Engineer: The target is a DUF5340 domain-containing protein from Cyanophyceae.

Target sequence: MKPIPLPSHVHYELLLQLLERKTLAAVEQQPALKEQVQQMIISLRKAFAQQKQLEDICKQTQVSFECRWSLNSVAAPFDESPNIPSQTPSNVNHT

Starting minibinder: SELEELIEEILRNALEATRGLIEVLEEIEREGGSGLSPEEIEQILSIARREAEFIERILEERRQ

Analyst: All structures and binding outcomes here are computed predictions, not laboratory measurements.

Engineer: What does E51D do in the binder's second helix?

Analyst: E51 hydrogen-bonds to target H11 and S70 and lies against H11 and L15. The mutation brings a large predicted loss, leaving no reliable binding pose. Aspartate keeps the charge but is one carbon shorter, so reach probably matters here.

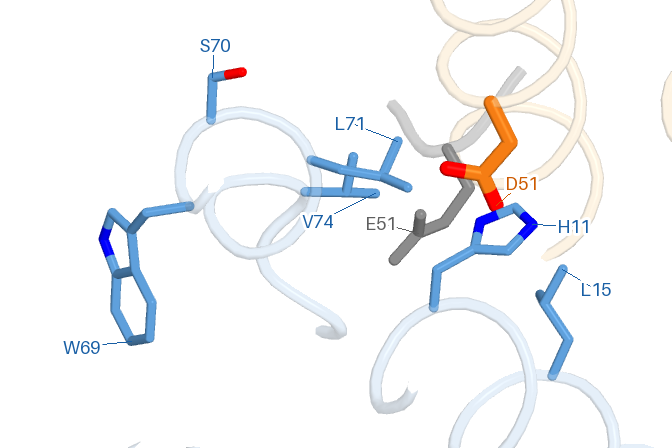
E51D near target H11, L15 and S70, with the old side chain gray, the new one orange and target residues blue. Dashes in these pictures mark polar contacts in a single prediction; the text counts only contacts that most of the models share.

Engineer: And I58T, further along that helix?

Analyst: I58 rests on the target strand at P5, L6 and P7. Predicted affinity is far lower, and the binder cannot be placed with confidence. A smaller, polar threonine likely makes a poor cover for this nonpolar patch.

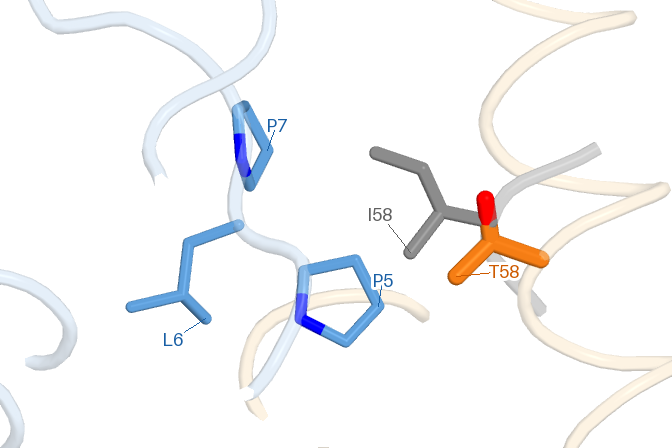
I58T beside target P5, L6 and P7.

Engineer: What about E31F, at the end of the first helix?

Analyst: E31 only grazes target Q30 and L33. The prediction is essentially unchanged, so the starting design remains the parent. Phenylalanine settles against both residues, but contact at this edge seems to be worth little.

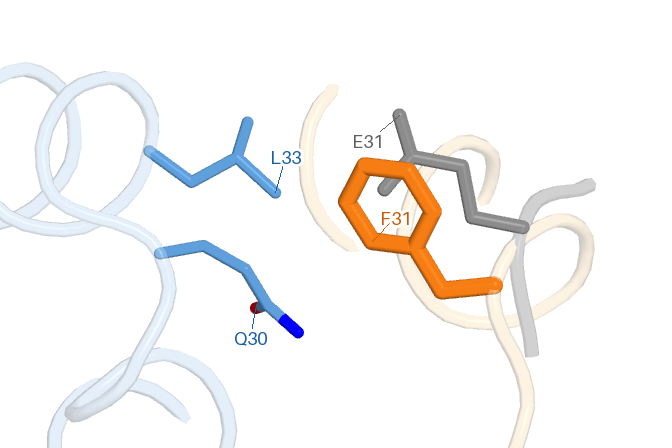
E31F beside target Q30 and L33.

Engineer: How does L6M fare, early in the first helix?

Analyst: Binder L6 leans on target L54. The mutant comes out ahead in the prediction and becomes the parent. M6 keeps L54 and also reaches target I57, although binder A14 loses contact with target Y12. The longer, flexible side chain may cover more of this hydrophobic helix face.

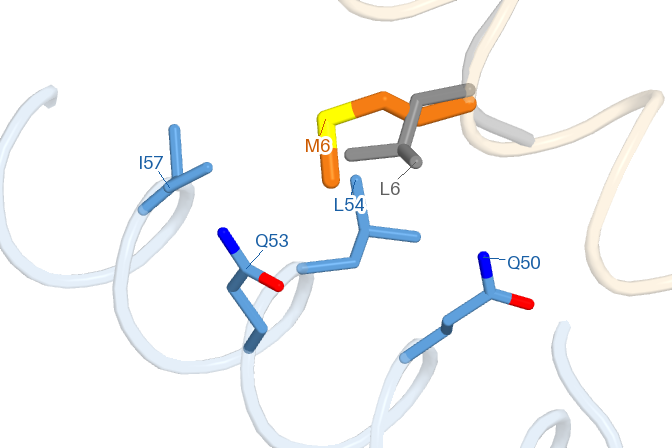
L6M with target Q50, Q53, L54 and I57.

Engineer: What happens with A17R/E27F/I28L/I55L?

Analyst: In the first helix, A17, E27 and I28 touch target L44, L33 and V27 respectively, while I55 in the second meets target H11. This mutant underperforms badly in silico, with no dependable pose. A long, charged arginine may not fit where alanine faces leucine, but no mutation is isolated.

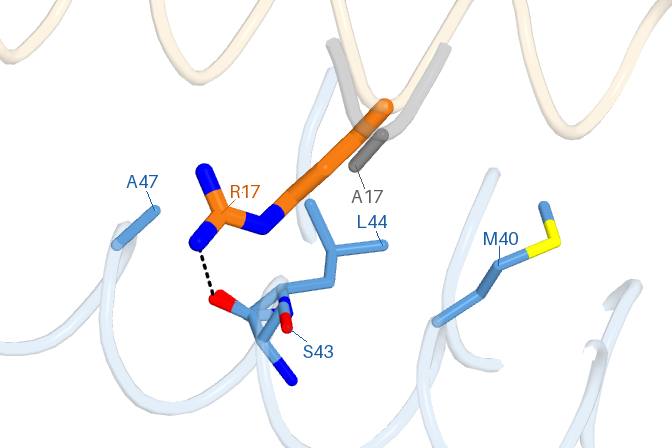
A17R among target M40, S43, L44 and A47.

Engineer: And I10W/R50I, one in each helix?

Analyst: I10 nestles against target Q50, Q51 and L54, whereas R50 just brushes target S70, L71 and N72. The pair falls far behind in the prediction, and the binder's placement is uncertain. Tryptophan could be too bulky for that site, though R50I may contribute.

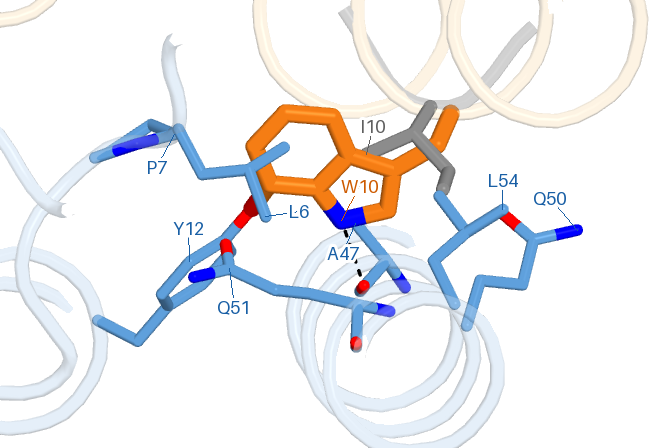
I10W near target Y12, A47, Q50, Q51 and L54.

Engineer: What does G20L/E51S give?

Analyst: G20, in the first helix, hardly reaches target M40, and E51 has its hydrogen bonds to target H11 and S70. The predicted loss is large, with no trustworthy complex to inspect. Serine is probably too short, as aspartate appears to be, and the added bulk at position 20 could also interfere.

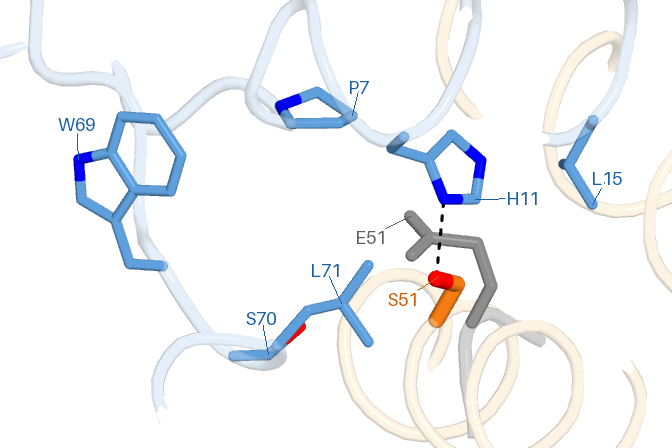
E51S near target H11, L15 and S70.

Engineer: How about A17S/E51R?

Analyst: A17 sits against target L44, and E51 against target H11, L15 and S70. Predicted affinity is much lower, and no convincing pose emerges. Arginine reverses the charge and cannot accept hydrogen bonds as glutamate does, while serine adds polarity beside a leucine. Either could be responsible.

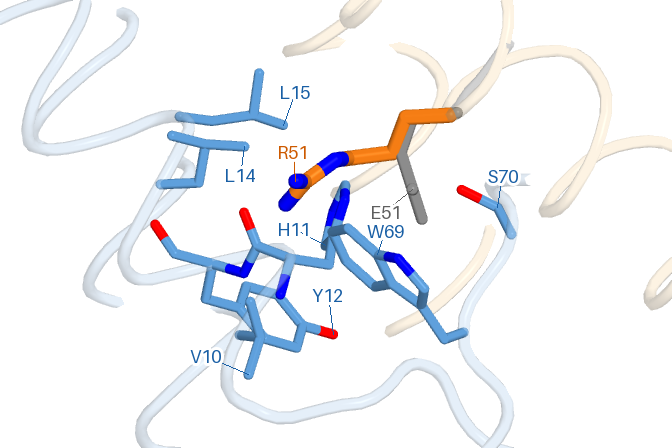
E51R laid onto the parent's pose, near target H11, L14, L15 and S70.

Engineer: Where does E27A/I47L land?

Analyst: E27 touches target L33, and I47 in the second helix meets target L14, L18, P77 and F78. The mutant comes out behind in the prediction. A27 only skims L33, and L47 trades the isoleucine's partners for target W69. Binder F54 also loses target P7, and binder E61 its salt bridge to target R68. The second helix may shift, though the blame cannot be divided.

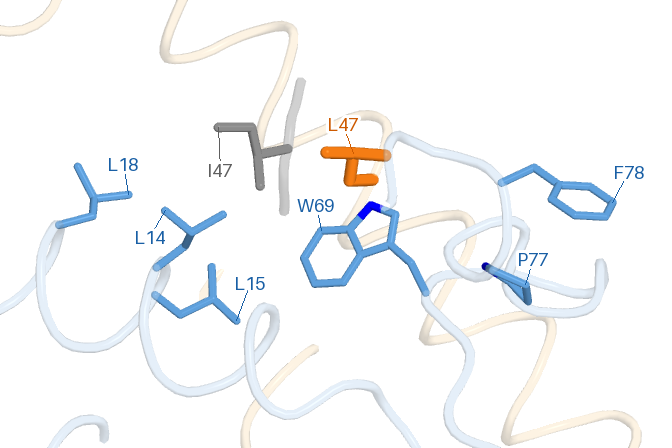
I47L with target L14, L18, W69, P77 and F78.

Engineer: What of I10Q/E27W/S34V/I44L?

Analyst: I10 contacts target Q50, Q51 and L54, and E27 contacts target L33. S34 in the binder's loop grazes target A26, while I44 in the second helix lies on target L18 and K22. The result is a large predicted loss without a reliable pose. Making position 10 polar plausibly costs hydrophobic packing, but the other mutations cloud that reading.

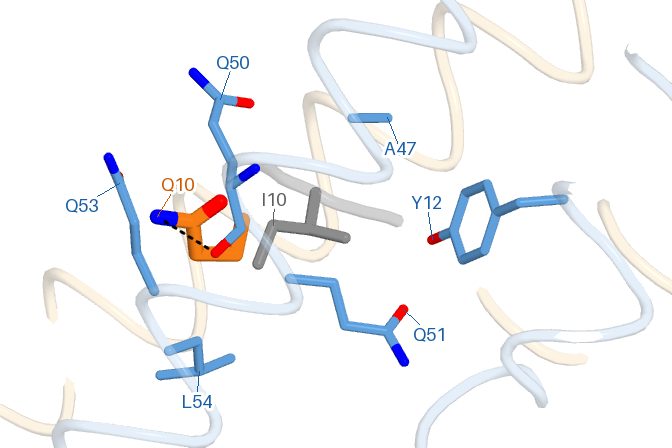
I10Q near target A47, Q50, Q51 and L54.

Engineer: And E53R, in the second helix?

Analyst: E53 has no consistent partner on the target. The mutant is about level with the parent in the prediction and is not kept. Arginine finds no partner either, which probably explains why reversing the charge matters so little.

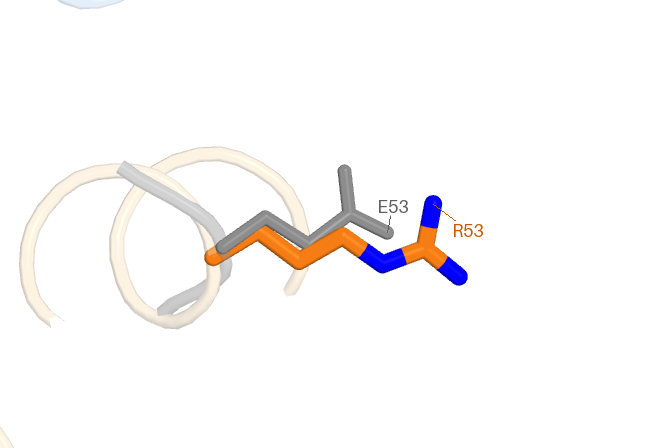
E53R, with no target residue close enough to draw.

Engineer: What does N13T do in the first helix?

Analyst: In the parent, N13 makes only glancing contact with target A47 and Q50. Predicted affinity is higher, so N13T joins L6M in the parent. Threonine fits against target S43 and A47, and its compact, methyl-bearing side chain likely suits the surface these small residues form.

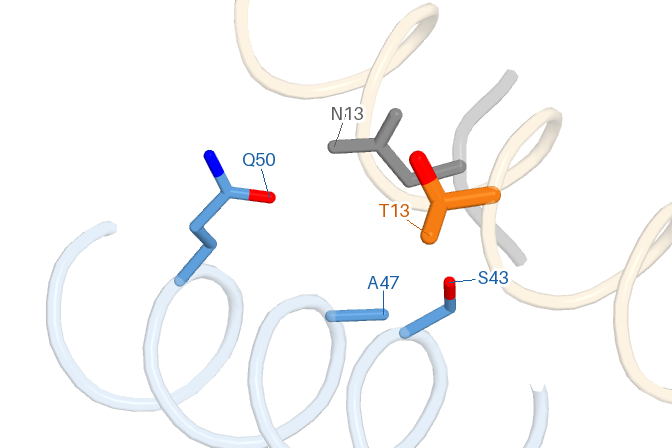
N13T beside target S43, A47 and Q50.

Engineer: How does I44M/I58L compare?

Analyst: I44 rests on target L18 and K22, and I58 on target P5 and P7. The pair outperforms the parent in silico, and both mutations are carried forward. The new residues keep the same partners, while binder L36 loses target K22, so the contacts do not explain the gain.

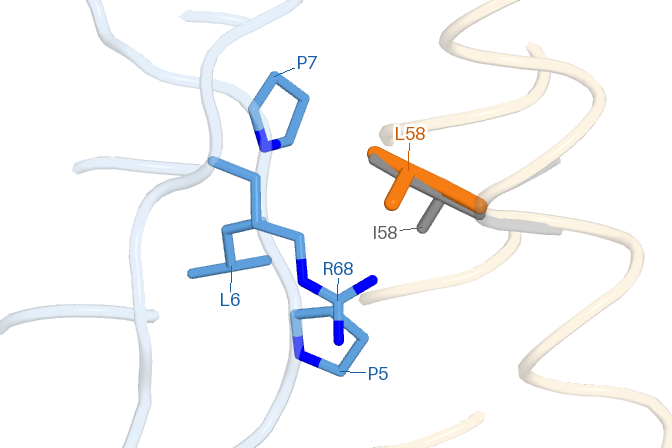
I58L with target P5, L6, P7 and R68.

Engineer: What about E31N?

Analyst: E31 now hydrogen-bonds to Q30 in a target loop. Predicted affinity stays about the same, and the parent keeps its glutamate. Asparagine bonds to Q30 too, suggesting that the negative charge is dispensable.

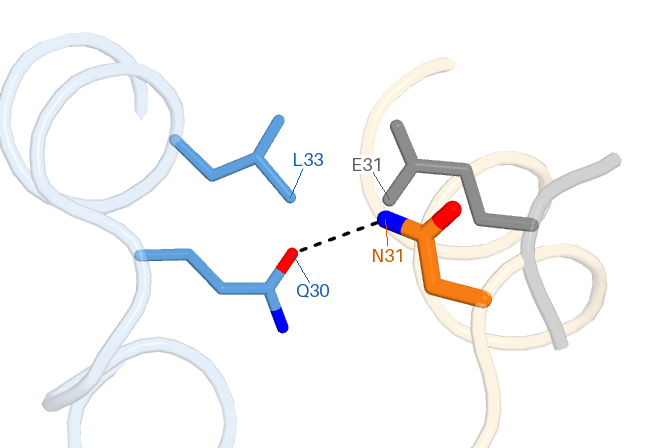
E31N beside target Q30 and L33.

Engineer: And L58F?

Analyst: L58 covers target P5 and P7. This mutation yields a predicted gain and enters the parent. F58 spreads across target P5, L6, P7 and R68, probably because a broad aromatic ring sits well on prolines and along arginine. Elsewhere, binder E51 picks up target L14, while binder E31 and R50 lose target Q30 and L71 respectively.

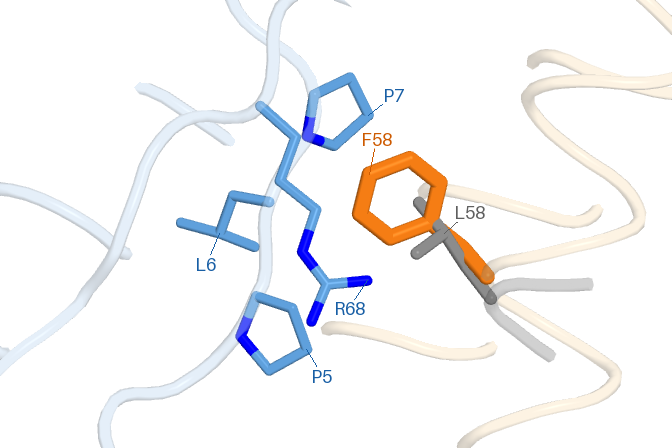
L58F with target P5, L6, P7 and R68.

Engineer: What comes of I7L/L36I/I47H/E61A?

Analyst: I7 in the first helix touches target I4 and L54, and L36 in the loop touches target A26. I47 lies on target L14 and L18, and E61, late in the second helix, forms a salt bridge with target R68. The mutant underperforms in silico. L7 switches to target L6 and A61 has no lasting contact, while I36 and H47 keep their partners. Binder L3 gains target I57, and binder E51 loses target L14. The missing salt bridge, the altered packing at position 7 or a polar histidine against leucines could each contribute.

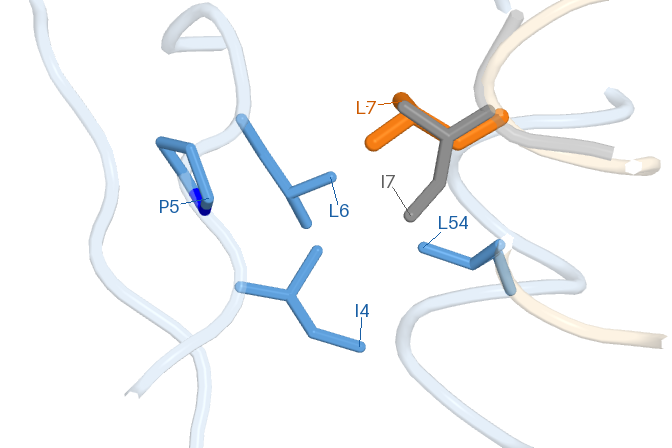
I7L near target I4, P5, L6 and L54.

Engineer: How does L21F/E31R/I55F/F58L fare?

Analyst: L21, midway along the first helix, meets target L18, L19 and T23. E31 and I55 have no persistent contacts in this parent, and F58 covers target P5, L6, P7 and R68. The mutant comes out ahead in the prediction and becomes the parent.

F21 keeps the leucine's partners and adds target L15, while F55 reaches target P7, Y12 and L15. R31 hydrogen-bonds to target Q30 and lies along Q30 and L33. L58 retains only target P7 and R68, and binder V24 and E51 lose target V37 and L14 respectively. The new rings may fill space around L15 well enough to outweigh those losses, but no single mutation can be credited.

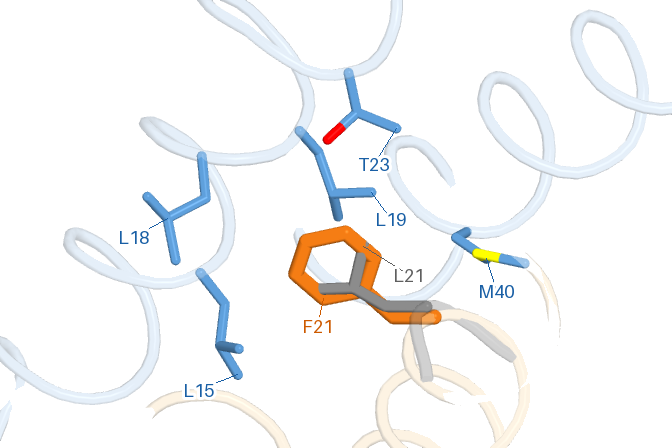
L21F among target L15, L18, L19, T23 and M40.

Engineer: Which design is best overall?

Analyst: That last mutant, whose predicted affinity is far higher than the starting design's and whose interface is modelled with confidence. It carries L6M/N13T/L21F/E31R/I44M/I55F/I58L.

Final sequence: SELEEMIEEILRTALEATRGFIEVLEEIERRGGSGLSPEEIEQMLSIARREAEFFERLLEERRQ

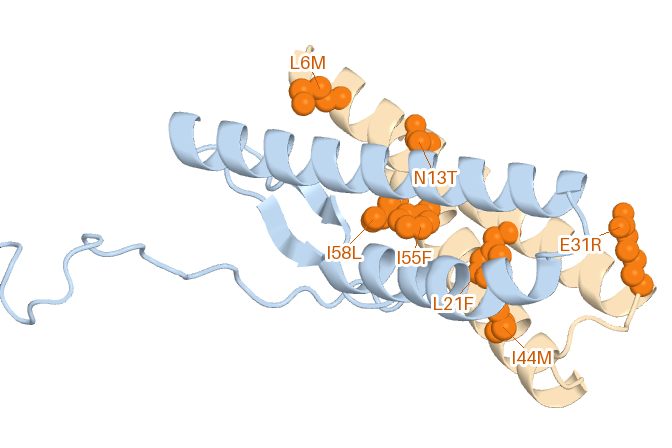
The final complex, with the target pale blue, the binder pale orange and side chains that differ from the start as orange spheres.

Engineer: So what does this target want from a binder?

Analyst: The predictions favor a broad hydrophobic face across both helices. At its center, binder F21 and F55 flank target L15, although their apparent benefit comes only from a combined mutant. Binder M44 and I47 cover target L18, and binder L3, M6, I7 and I10 gather around target L54, with methionine preferred to leucine at position 6. Compact threonine suits position 13. Position 58 favors a sizeable nonpolar side chain against the target's prolines: phenylalanine beats leucine in the direct comparison, though the best design has leucine.

Among polar contacts, the predictions favor glutamate at binder position 51, long enough to hydrogen-bond to target H11. The salt bridge from binder E61 to target R68 also looks worth keeping, on less direct evidence. Binder positions 31 and 53 tolerate the replacements tried.

The clearest things to avoid are shortening E51 and putting a small polar residue at 58. Tryptophan or glutamine at 10, arginine or serine at 17, and replacements for E27 or I47 appear only in mutants with predicted losses, but always alongside other mutations, so those warnings are less certain.